Biochemist: The target is a GIY-YIG domain-containing protein from Hyphomonadaceae, possibly one domain of it, and the binder is a nanobody.

Target: MRDAGPAIWIYMLRCSNGAYYTGTYRGADVTVRVYEHNTRKFADSYTGRYLPVELAWCAASESIIDAVAFERQIKGWSRAKKDALIRGDYDALPALSRNRQQRNTSS

Starting nanobody: QVQLQESGGGLVQPGGSLRLSCAASGSDFSLYNYGWYRQPPGKQREWVATILFNGSTKYADSVKGRFAISRDNAKNTVYLQMNDLKPEDTAVYYCNAQDLFTVSWGQGTQVTVSS

How does the starting design sit?

Structural biologist: It has no reliably predicted position on the target. All structures and binding effects here are inferred by computation, not observed. Numbering runs sequentially along each chain, without an antibody scheme.

Biochemist: Take N33E, in CDR1. I claim it binds about as well as the start. True or false?

Structural biologist: False; it is predicted to bind worse. A longer, charged side chain replaces the amide, but neither design docks convincingly, so contacts can't say why.

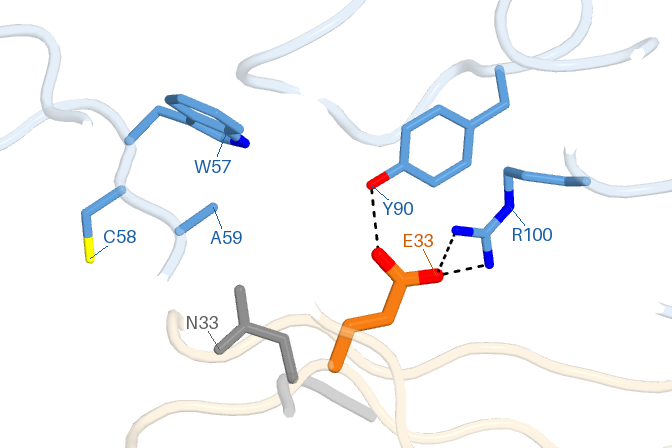
N33E near target Trp57, Cys58 and Ala59, with the old side chain gray, the new one orange and target residues blue. Dashes in these pictures mark polar contacts in a single prediction; the text counts only contacts that most of the models share.

Biochemist: Does L100E, in CDR3, favour or disfavour binding?

Structural biologist: It disfavours predicted binding. A hydrophobic side chain becomes acidic, again with no dependable pose to interpret. The start remains the incumbent, our best design so far.

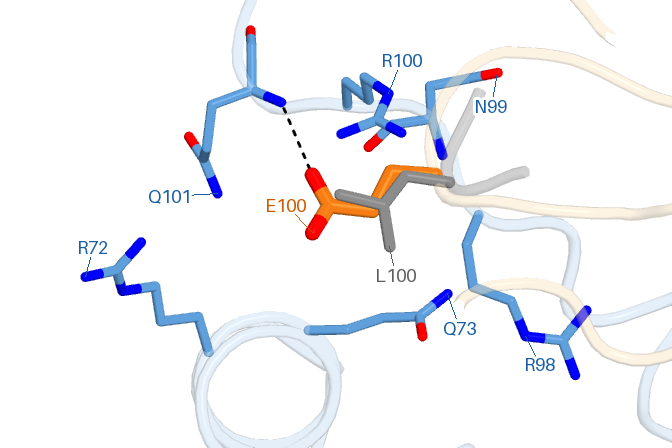
L100E near target Arg72, Gln73 and Arg98, with the old binder laid onto the new pose.

Biochemist: Any binding penalty from S56L, in CDR2?

Structural biologist: None; the prediction is a bonus, and this becomes the incumbent. A well-defined pose appears, although the new leucine only grazes target Leu55, too little to explain the gain.

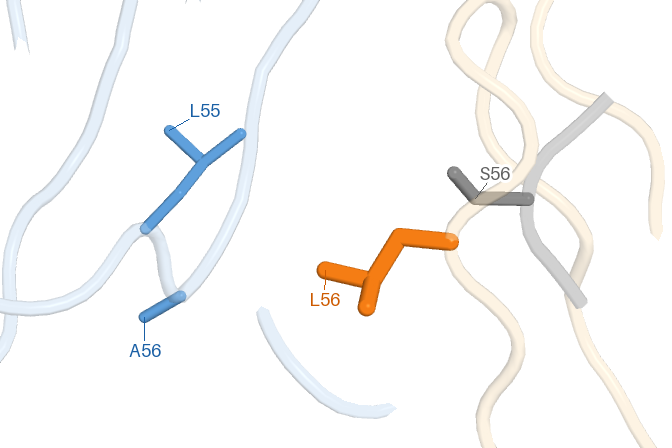
S56L beside target Leu55 and Ala56.

Biochemist: Is binding better after L56S, K58E and F101G?

Structural biologist: No, it is predicted to be far worse, and the pose dissolves. Besides undoing the leucine, this reverses the charge of binder Lys58, which hydrogen-bonds to target Ala56's backbone and rests against Ile86. Glycine also removes the CDR3 ring lying against target Phe70, Leu96 and their neighbours. Any of these could matter.

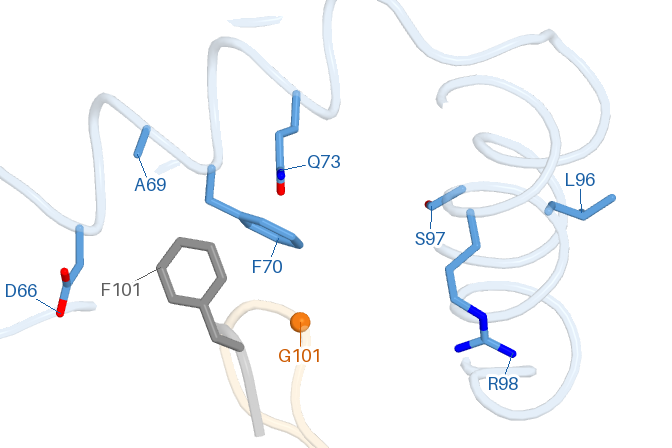
F101G near target Asp66, Phe70 and Leu96.

Biochemist: N33F, Q98M and L100W together leave binding about equal. True?

Structural biologist: False; modelled binding is worse, with no settled pose. In the incumbent, Asn33 hydrogen-bonds to target Cys58's backbone and Gln98 to target Tyr90, bonds the replacements are ill-suited to make. Tryptophan may also crowd the spot where binder Leu100 meets target Ile10, Ser61, Asp66 and Phe70.

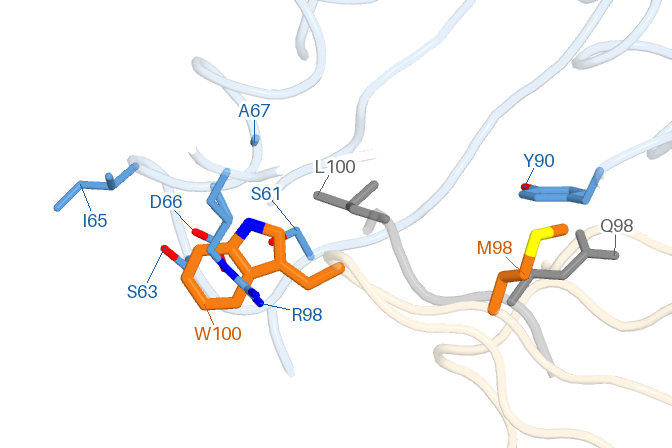
L100W and Q98M, laid onto the earlier pose, near target Ser61, Asp66 and Tyr90.

Biochemist: Comment on how N33I alone affects binding.

Structural biologist: It strongly disfavours predicted binding, and the docking becomes uncertain. Isoleucine is about asparagine's size but has no amide to bond with target Cys58's backbone. Since this mutation is isolated, I infer that the bond is an important anchor.

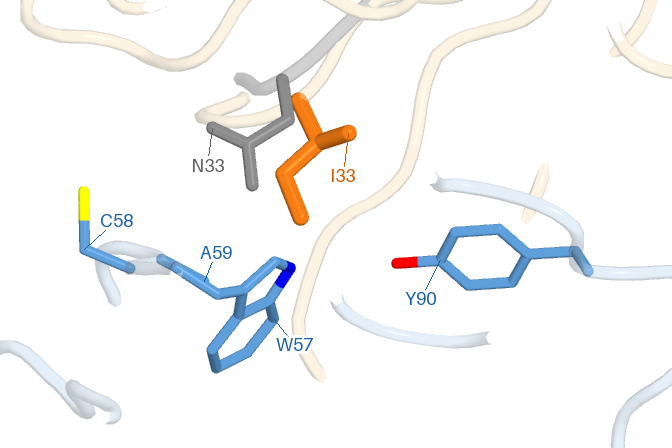
N33I, laid onto the earlier pose, near target Trp57, Cys58 and Ala59.

Biochemist: Any penalty from L31K, L100G and F101L?

Structural biologist: Yes, a large predicted penalty, and no clear pose. Binder Leu31, which touches target Pro6, becomes charged, while both CDR3 side chains against target Phe70 shrink. Lost hydrophobic packing is plausible, but I can't apportion it.

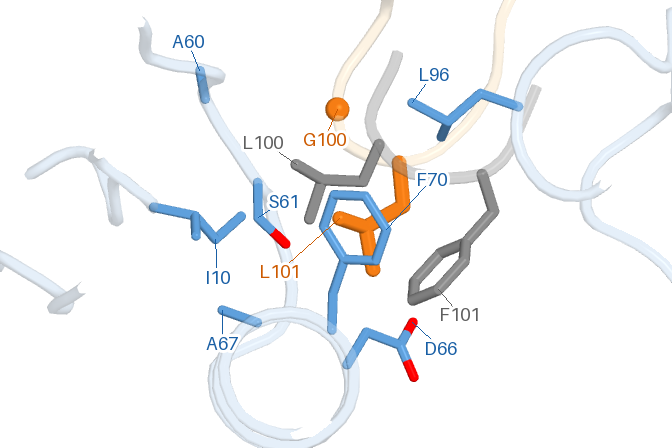
F101L and L100G near target Ile10, Asp66 and Phe70.

Biochemist: Is binding better with L31M, L56W and L100V?

Structural biologist: No, far worse in the prediction, with no trustworthy placement. All three stay hydrophobic, so shape may matter: a flexible chain by target Pro6, a bulky ring by Leu55, and a shorter branch by Ile10 and Phe70.

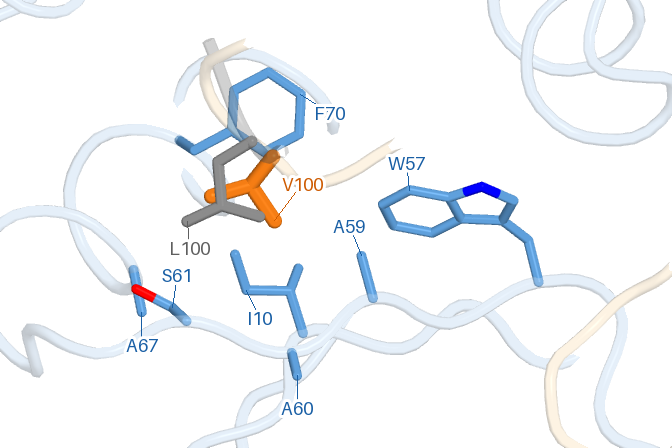
L100V near target Ile10, Ser61 and Phe70.

Biochemist: I claim N33D, F53I and K58T make little difference. True or false?

Structural biologist: False; computed binding is far worse and the pose is lost. Aspartate keeps asparagine's shape but cannot donate a hydrogen bond to target Cys58's backbone. Threonine is probably too short to reach target Ala56, and CDR2 loses its ring against target Trp9, Cys58 and Ala59. Their effects aren't separable.

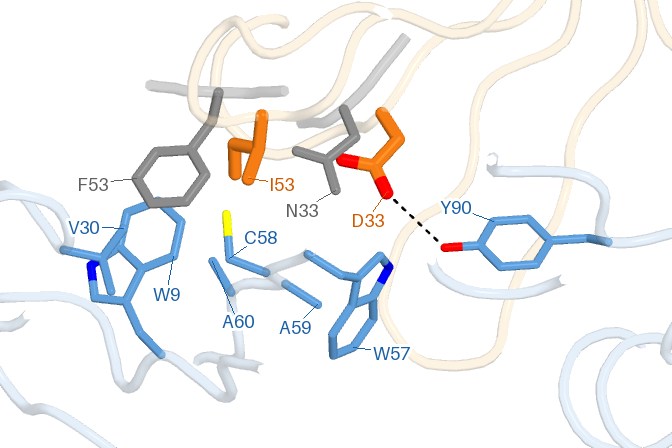
F53I and N33D near target Trp9, Cys58 and Ala59.

Biochemist: Do F53T, N54V and K58R, all in CDR2, favour or disfavour binding?

Structural biologist: They favour predicted binding, and all carry forward. Thr53 keeps only the contact with target Trp9, but Val54 packs against Trp9 and Cys58, where asparagine merely brushed the surface. Arg58, still long and positive, retains lysine's contacts with target Ala56 and Ile86. Binder Tyr37 and Asn96 also gain contacts with target Asp89 and Tyr90, respectively. Credit belongs to the set.

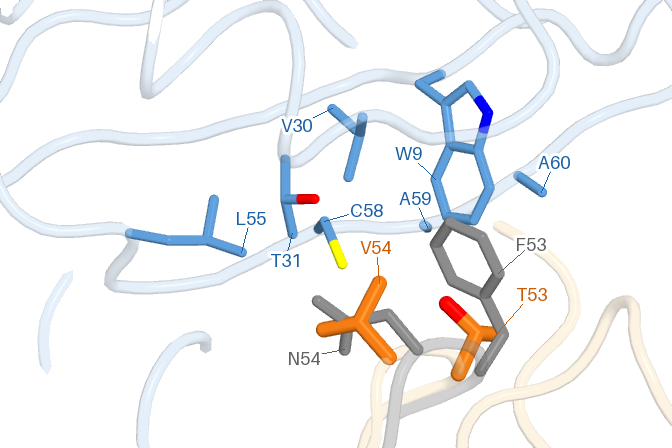
F53T and N54V near target Trp9, Leu55 and Cys58.

Biochemist: Any penalty from N33S, R58Y and L100N?

Structural biologist: Yes, a heavy one is predicted, with no firm pose. The mutations disturb both bonds to the target strand, at Cys58 and Ala56, and put an amide against target Ile10 and Phe70. Serine is polar, but may lack asparagine's reach.

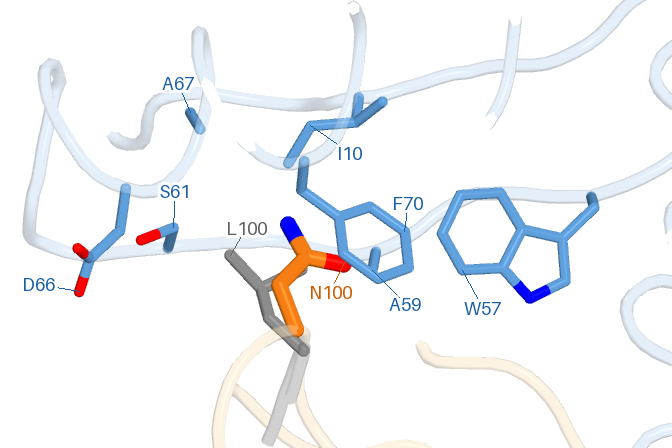
L100N, laid onto the earlier pose, near target Ile10, Ser61 and Phe70.

Biochemist: Is binding better after L52I, L56G and L100Y?

Structural biologist: No, it is expected to be far worse, and the nanobody shifts. Ile52 trades target Cys58 for Leu55 while keeping Trp57, and Gly56 makes no consistent contact. Tyr100 packs broadly and hydrogen-bonds to target Ser61, so an attractive local fit can accompany a poorer overall prediction.

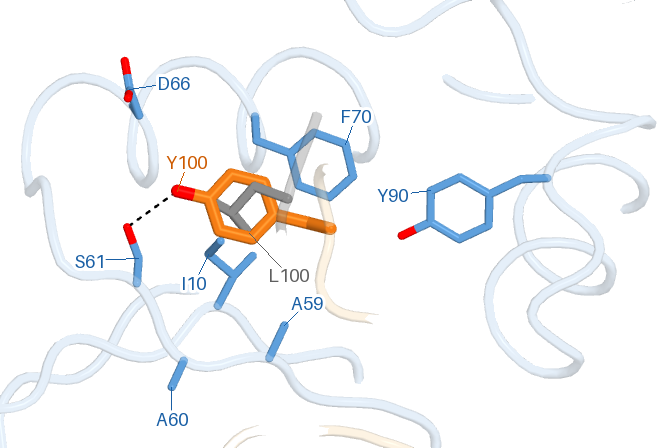
L100Y near target Ile10, Ser61 and Phe70.

Biochemist: With L56N, R58Y and F101W, binding stays about equal. True?

Structural biologist: False; it is predicted to weaken. Asn56 still skims target Leu55. Tyr58 bonds to that residue's backbone, giving up target Ala56 and Ile86. Trp101, though larger, keeps target Phe70 but loses Asp66 and Ala69. The rings may simply fit less well.

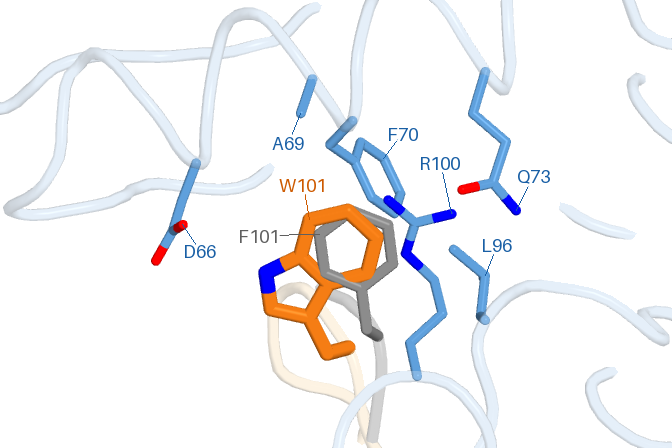
F101W near target Asp66, Ala69 and Phe70.

Biochemist: Comment on T50S, N96V and L100S.

Structural biologist: They disfavour modelled binding. In CDR2, Ser50 preserves the bond to target Arg87's backbone, and in CDR3, Val96 still meets target Tyr90. Ser100 keeps only target Phe70 from leucine's contacts, which may be the cost in this setting.

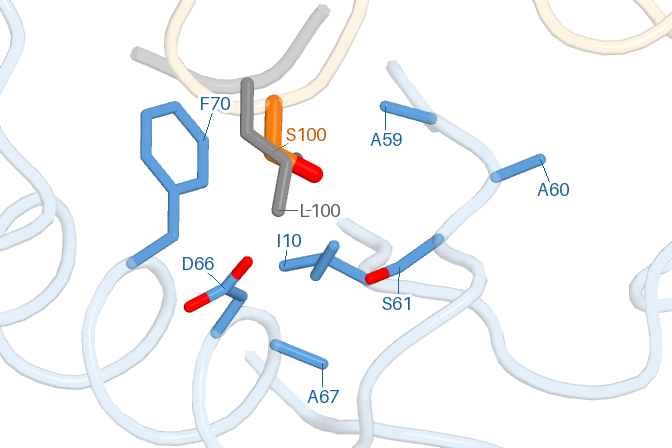
L100S near target Ile10, Ser61 and Phe70.

Biochemist: Any penalty from L31W?

Structural biologist: None predicted, and no bonus either, so the incumbent stays. The side chain swaps target Glu62 for Ala60. Binder Asp28 leaves the like-charged Glu62, but some packing elsewhere goes too, perhaps cancelling out.

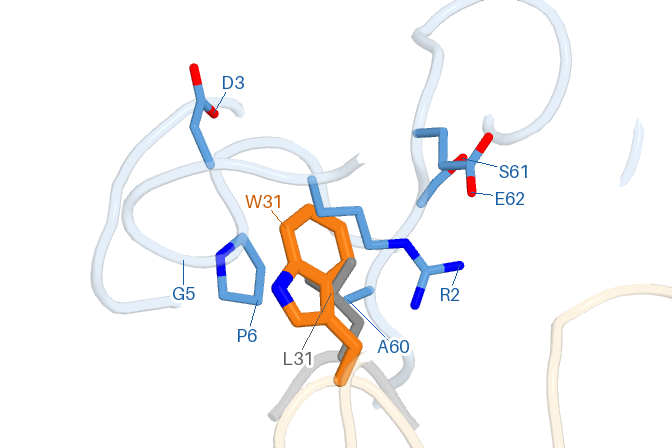
L31W near target Pro6, Ala60 and Glu62.

Biochemist: Is binding better after Q98F, D99R and L100S?

Structural biologist: Better, yes, by prediction, and all three are kept. Phe98 exchanges glutamine's hydrogen bond to target Tyr90 for packing among Trp57, Ala59, Tyr90 and Leu96, a patch suited to an aromatic ring. Arg99 forms a salt bridge with target Glu62, whereas aspartate had no steady partner. Ser100 now bonds backbone to backbone with target Ala60, and also to Glu62's backbone. Serine appeared in a weaker design earlier, so its value may depend on these neighbours.

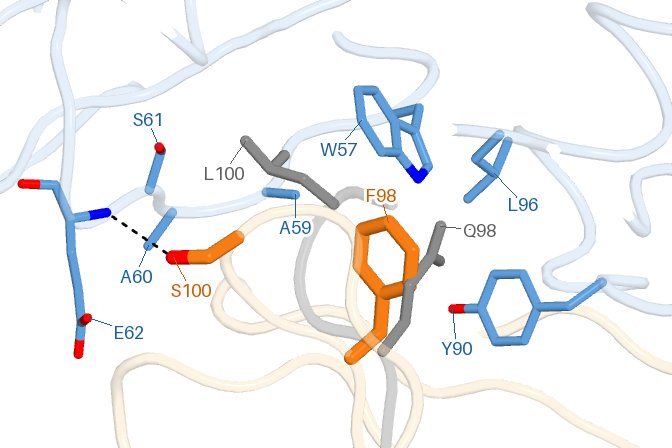
L100S and Q98F near target Trp57, Ala60, Glu62 and Tyr90.

Biochemist: Which design is best overall?

Structural biologist: That last one, carrying F53T, N54V, S56L, K58R, Q98F, D99R and L100S. Its interface is confidently modelled, and it is predicted to bind far better than the start.

Final nanobody: QVQLQESGGGLVQPGGSLRLSCAASGSDFSLYNYGWYRQPPGKQREWVATILTVGLTRYADSVKGRFAISRDNAKNTVYLQMNDLKPEDTAVYYCNAFRSFTVSWGQGTQVTVSS

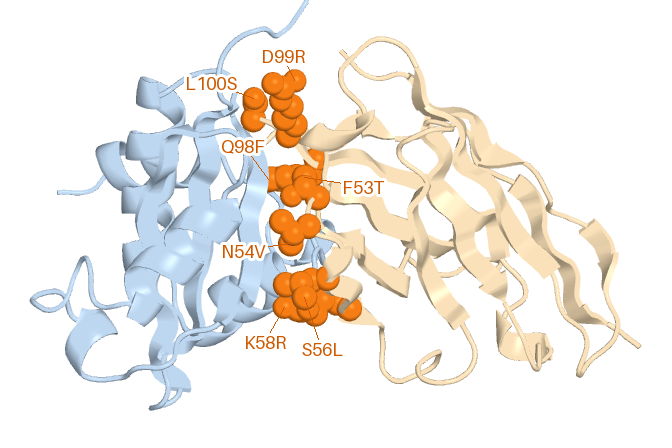
The final complex, target pale blue and binder pale orange, with side chains that differ from the start as orange spheres.

Biochemist: What does this target want from a binder?

Structural biologist: The predictions favour hydrogen bonds to its strand backbone: binder Asn33 to target Cys58, a long basic residue at binder 58 to target Ala56, and Ser100 to target Ala60. Around these they favour hydrophobic Leu52, Val54 and Leu56, with Phe98 by target Trp57 and Tyr90, and Phe101 on target Ile10 and Phe70.

Arginines suit the acidic spots, binder Arg99 meeting target Glu62 and framework Arg45 meeting Asp91. Binder Tyr37, Trp47 and Thr50 add hydrogen bonds across target Arg87 to Asp91.

The predictions argue most clearly against replacing Asn33. Designs that give up binder Leu56, Phe101 or the positive charge at 58 also fare worse, though always with other mutations present. Avoid bulky rings at binder position 100 too, and choose that residue together with its neighbours.